Researcher: The target is an initiation factor 2 subunit family protein from Thermosipho, possibly one domain of it: MERLKIINDFVNLVKEGSIEVANWILDKFESIDYDTTKILIKDFIFLKPDMSVIRWIEKKLNENLSIAQIKKELNNSLNETLENATKFFNFEASVVTISNSQTLFEFFKKINHKLNIYIPESRPGGEGFTLFEKLSNLHHNIKLINDMEIHKFVQISDYAISSADGILENGDIVNKIGTKLLAITATYYNKPFFVIADKTKYFGQIPKDSIFEIVPKSLITAIIT

The starting binder is a nanobody, numbered sequentially along its chain: QVQLQESGGGLVQAGGSLRLSCAASGNTRGIAIMGWYRQAPGKERELVASIKLGGSTDYADSVKGRFTISRDNAKNTVYLQMNSLKPEDTAVYYCAAETVSGPLSRVEVGGNFDYWGQGTQVTVSS

Where does it sit?

Modeller: On a surface combining helix residues such as Phe88 and Thr187, loop residues such as Phe91, and the strand around Ile223. All three of the nanobody's CDR loops reach it. Every structure and binding outcome here is computed, not measured.

Researcher: Call the best design so far the incumbent. If Gly54 to Ser were the only difference, would binding stay the same?

Modeller: No, predicted binding drops sharply. Gly54, in CDR2, grazes the target's Phe91, Glu92, Ala93 and Asp158, and the mutant has no reliable placement. There may be no room for a side chain, or the loop may need glycine's backbone freedom.

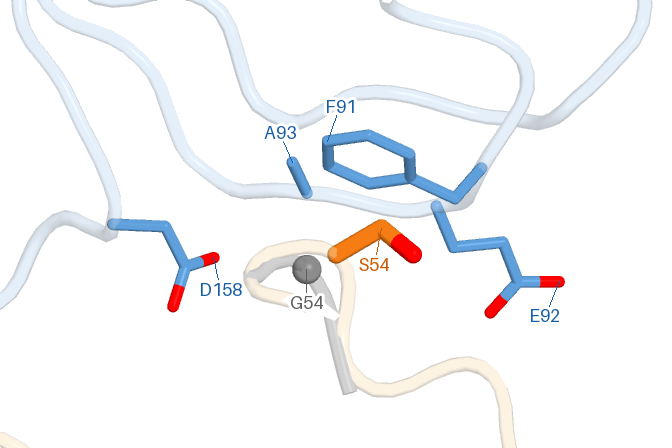
Gly54 to Ser, overlaid on the incumbent's pose near Phe91 and Glu92, with the old residue gray, the new orange and the target blue. Throughout, dashed lines are the polar contacts of just the one model drawn; some don't hold up in repeat predictions, and the text doesn't count them.

Researcher: How does a mutant with Arg29 to Lys, Gly54 to Gln and Ser105 to Glu rank?

Modeller: Far below the incumbent in predicted binding. Arg29, in CDR1, hydrogen-bonds to the target's Thr187 and the backbones of Lys191 and Leu219, a network lysine may struggle to span. Ser105, in CDR3, only brushes the target. No convincing pose emerges, but changing Gly54 could suffice for that.

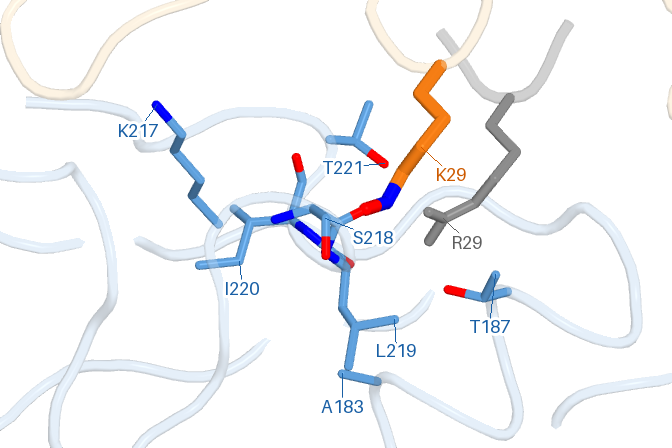
Arg29 to Lys, beside target Thr187 and Leu219.

Researcher: Do Arg29 to Glu, Gly54 to Arg and Leu104 to Phe together reduce affinity?

Modeller: Yes, predicted affinity falls steeply, leaving the pose uncertain. Glutamate cannot donate Arg29's hydrogen bonds, and phenylalanine adds bulk where CDR3's Leu104 rests on the target's Ala222 and Ile224. With Gly54 also replaced, the blame cannot be divided.

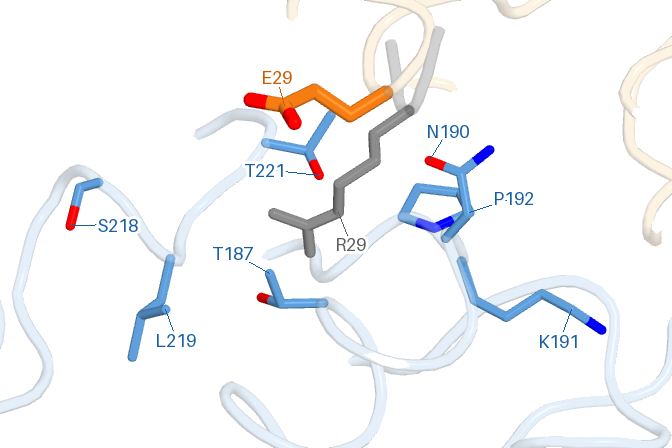
Arg29 to Glu, overlaid on the incumbent's pose near target Thr187 and Lys191.

Researcher: Is binding impaired by Val100 to Arg?

Modeller: Yes, it is predicted to weaken. Val100, in CDR3, lies against the target's Phe88 and Phe194, and the mutant finds no dependable pose. A long, charged side chain probably suits that hydrophobic patch poorly.

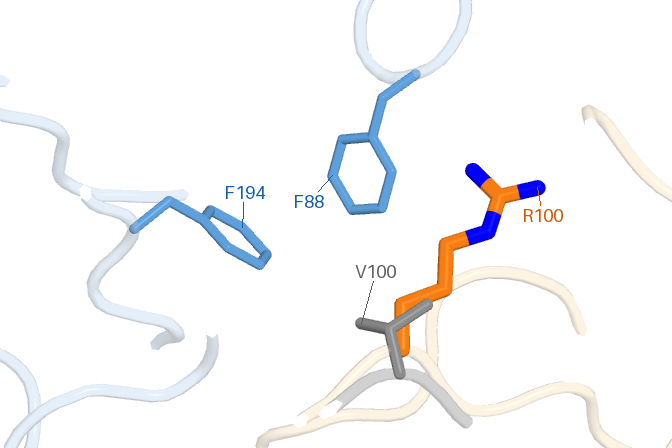
Val100 to Arg, with target Phe88 and Phe194.

Researcher: Are Ser101 to Thr, Leu104 to Ala and Arg106 to Asn, all in CDR3, tolerated?

Modeller: Yes, and predicted affinity improves, making this the incumbent. Ala104 gives up leucine's packing but keeps its backbone hydrogen bond to the target's Ile223 and adds one to Thr225. Asn106 still bonds to Asn84, now through backbone, and removes a positive charge near Lys87. Thr101, like serine, skims Thr221 and Ala222.

Elsewhere, the binder's Lys52 gains a hydrogen bond to Asn90, while its Leu53 leaves Phe194 and its Asn76 releases Asn190. Better strand pairing and less repulsion may both help, but no single mutation can claim the gain.

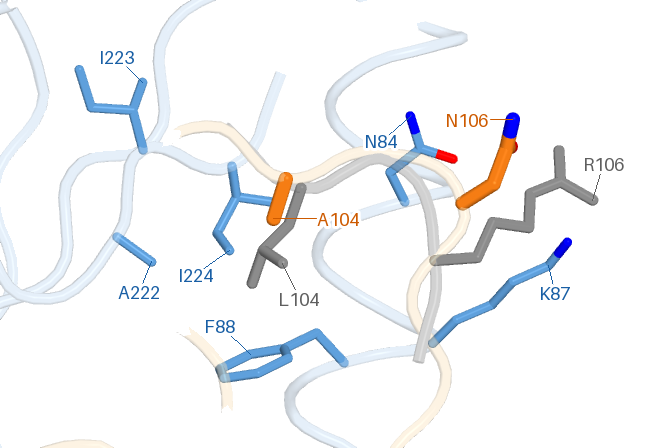
Leu104 to Ala and Arg106 to Asn, near target Asn84, Lys87 and Ile223.

Researcher: I need a binder at least as good as this incumbent. Does Gly54 to Ala clear that bar?

Modeller: No, it is predicted to fall far short, with no credible pose. Even a methyl group beside the target's Phe91 and Glu92 seems too much, suggesting that serine's problem was more than polarity.

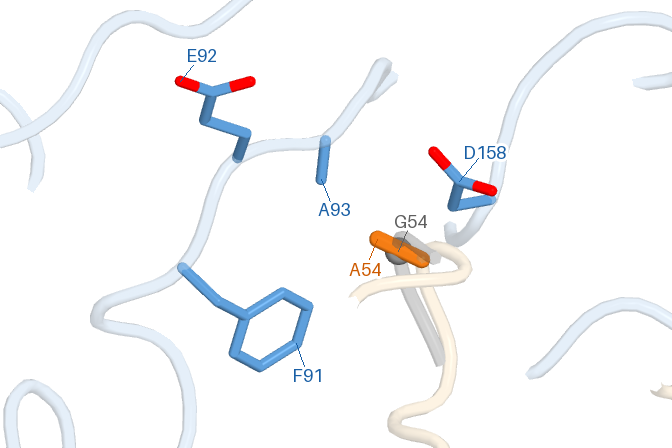
Gly54 to Ala, near target Phe91, Glu92 and Asp158.

Researcher: With only Glu108 to Lys, would binding stay the same?

Modeller: No, modelled binding decreases. Glu108, in CDR3, lightly touches the target's Lys87 and Asn90, whereas lysine holds no lasting contact. The binder also loses Lys52's bond to Asn90 and the contacts of Ala104 and Ser105 with Thr225. Repulsion from Lys87 may shift the loop.

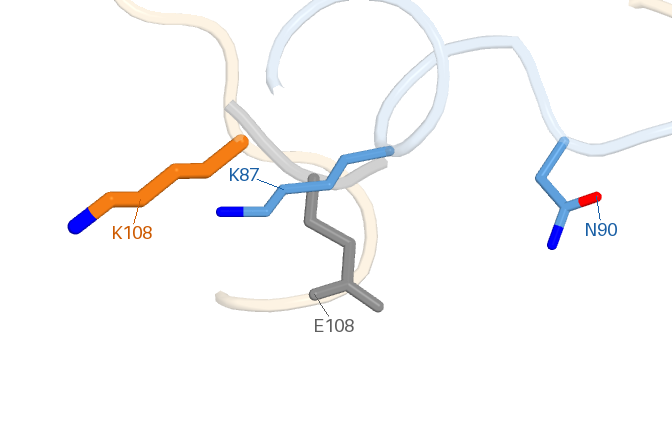
Glu108 to Lys, beside target Lys87 and Asn90.

Researcher: Where does Thr101 to Gly rank?

Modeller: Far below the incumbent, with no settled pose predicted. Thr101 hardly touches the target's Thr221 and Ala222, so contacts don't explain this. Perhaps glycine loosens a stretch that serine or threonine keeps in shape.

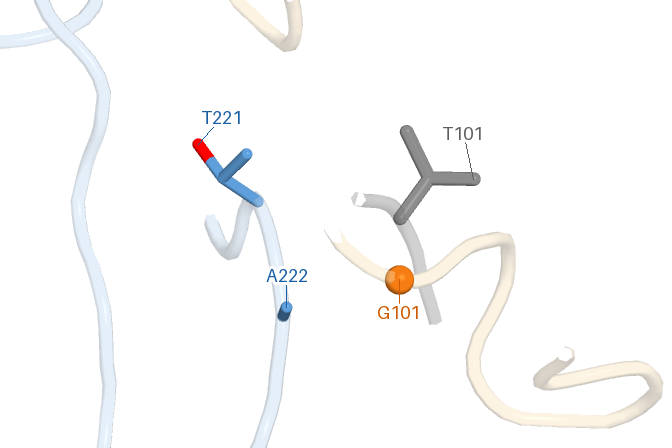
Thr101 to Gly, overlaid on the incumbent's pose near target Thr221 and Ala222.

Researcher: Does Ala104 to Leu reduce affinity?

Modeller: Yes, greatly, in the prediction. Ala104 pairs its backbone with the target's Ile223 and Thr225, and the mutant cannot be placed reliably. Leucine did fit the starting design, so its effect apparently depends on the neighbours now at 101 and 106.

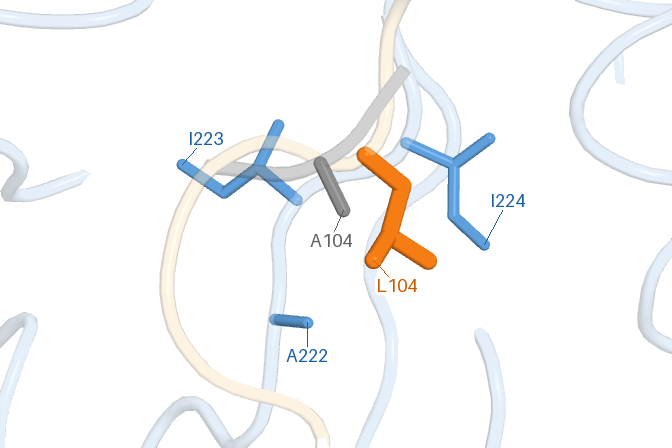
Ala104 to Leu, with target Ala222, Ile223 and Ile224.

Researcher: Is binding impaired by Val109 to Ile?

Modeller: No, predicted binding is about the same, and the incumbent keeps valine. This CDR3 residue leans on the target's Phe88, and isoleucine also reaches Phe91. The aromatic surface seems to accept either branched side chain.

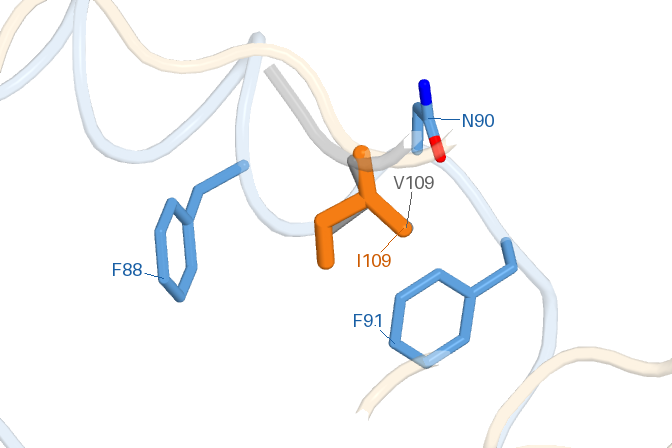
Val109 to Ile, near target Phe88 and Phe91.

Researcher: Are Val100 to Ala, Gly102 to Gln and Val107 to Pro tolerated together?

Modeller: No, much of the predicted affinity is lost, along with any clear pose. Both valines press on the target's Phe88, and Val107 also bonds to its backbone. Gly102 pairs with the backbone of Thr221 and Ile223. Alanine offers less surface, glutamine could crowd the strand, and proline lacks a backbone NH, so any could be responsible.

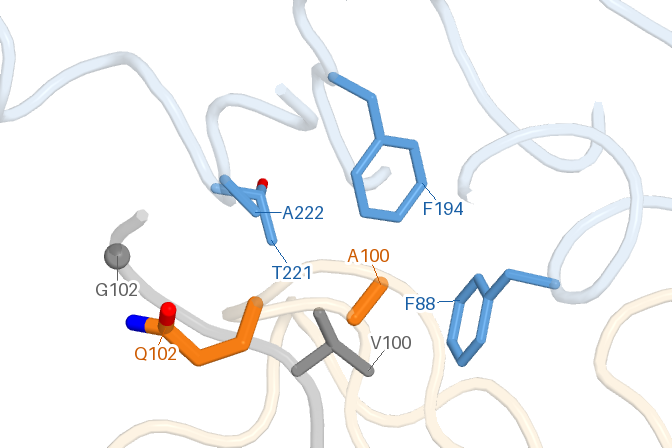
Val100 to Ala and Gly102 to Gln, near target Phe88 and Thr221.

Researcher: Does a mutant with Thr101 to Ala, Ser105 to Arg and Asn106 to Arg at least match the incumbent?

Modeller: No, it is predicted to be far weaker, and its placement is unresolved. Ser105 sits against the target's Thr225, where arginine may be too large. Arg106 could restore repulsion with Lys87, though the starting design accommodated it. Neither effect is separable from losing Thr101.

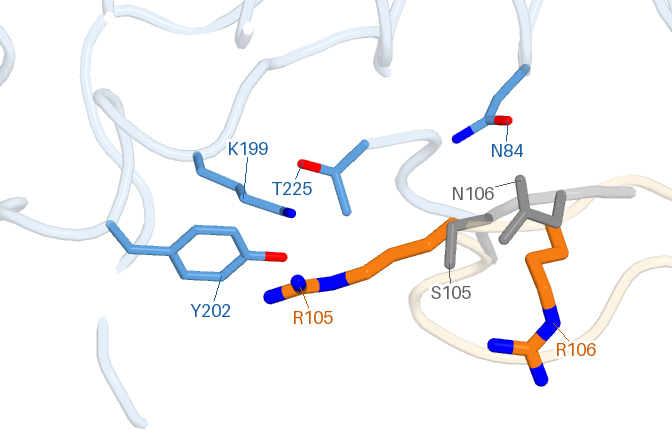
Asn106 to Arg and Ser105 to Arg, near target Asn84 and Thr225.

Researcher: Would binding stay the same with Arg29 to Tyr, Ser56 to Lys and Glu108 to Ile?

Modeller: No, computed binding falls heavily, without a trustworthy pose. Tyrosine is unlikely to reproduce Arg29's hydrogen bonds, and isoleucine removes the negative charge near the target's Lys87. Ser56, in CDR2, merely grazes Phe91. The individual costs are unknown.

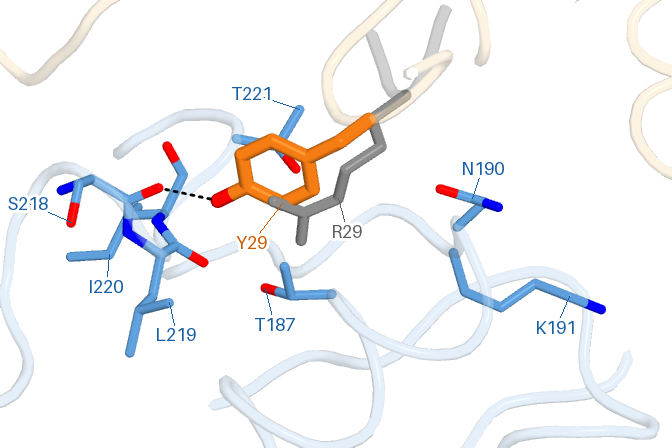
Arg29 to Tyr, beside target Thr187, Lys191 and Leu219.

Researcher: How does Asn106 to Leu rank?

Modeller: Far below the incumbent, with no firm pose predicted. Asn106's bond to the target's Asn84 involves backbone, so that contact alone doesn't explain it. Both asparagine and arginine are polar, and a greasy side chain may sit badly near Asn84 and Lys87.

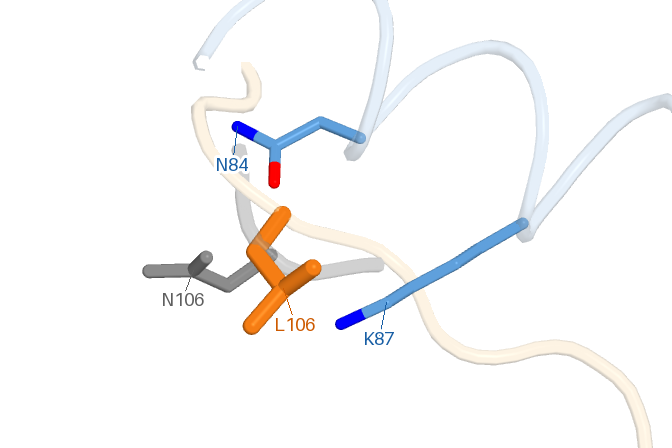
Asn106 to Leu, with target Asn84 and Lys87.

Researcher: Do Gly54 to Arg, Thr101 to Gly and Asn106 to Val reduce affinity?

Modeller: Yes, predicted affinity collapses and the pose is indeterminate. Thr101 to Gly was damaging alone, arginine probably crowds Gly54's spot by the target's Glu92, and valine is again nonpolar near Asn84. Their shares cannot be separated.

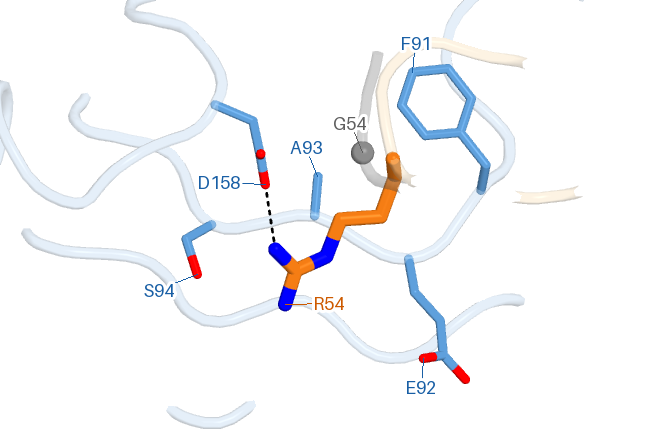
Gly54 to Arg, near target Phe91, Glu92 and Asp158.

Researcher: Is binding impaired by Pro103 to Ile?

Modeller: Not at all; it is predicted to be greatly enhanced, and this becomes the incumbent. Pro103, in CDR3, scarcely reaches the target's Ile223, while isoleucine packs against it. The binder's Val109 also gains a backbone hydrogen bond to Asn90. Isoleucine favors extended backbones, so it probably supports the strand pairing on either side as well.

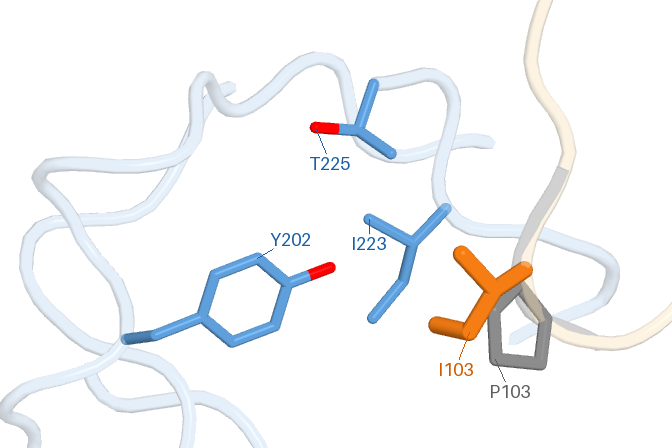
Pro103 to Ile, near target Tyr202, Ile223 and Thr225.

Researcher: Which design is best overall?

Modeller: That one, carrying Ser101 to Thr, Pro103 to Ile, Leu104 to Ala and Arg106 to Asn. Its predicted binding far exceeds the start's, and its interface is confidently modelled: QVQLQESGGGLVQAGGSLRLSCAASGNTRGIAIMGWYRQAPGKERELVASIKLGGSTDYADSVKGRFTISRDNAKNTVYLQMNSLKPEDTAVYYCAAETVTGIASNVEVGGNFDYWGQGTQVTVSS

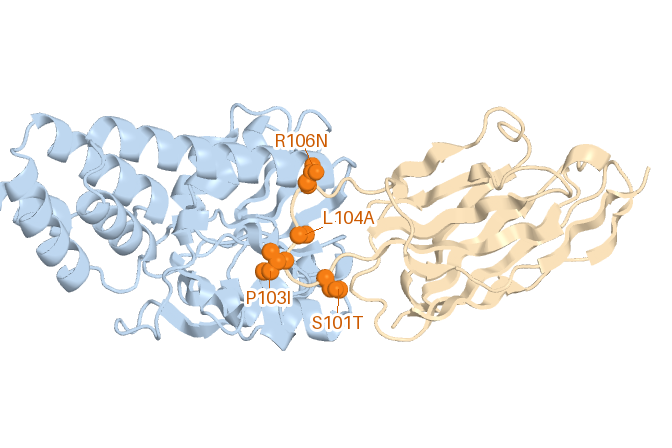
The final complex, with the target pale blue, the binder pale orange and the changed side chains as orange spheres.

Researcher: What does this target want from a binder?

Modeller: The predictions favor a CDR3 that pairs with the target's Thr221 to Thr225 backbone through Gly102 and Ala104, with hydrophobic Ile103 against Ile223 and Thr101 alongside. They favor branched hydrophobic side chains at binder positions 100, 107 and 109 over Phe88, with polar Asn106 and acidic Glu108 near Lys87.

Outside CDR3, the binder's Leu53 covers Phe91, Tyr159 and Pro192, Lys52 bonds to Asn90, and Thr28 and Arg29 hold the region around Thr187 and Asn190, though none was mutated alone. The predictions argue against replacing Gly54, and against arginine at 100, glycine at 101, lysine at 108 and, in this loop, leucine at 104 or 106.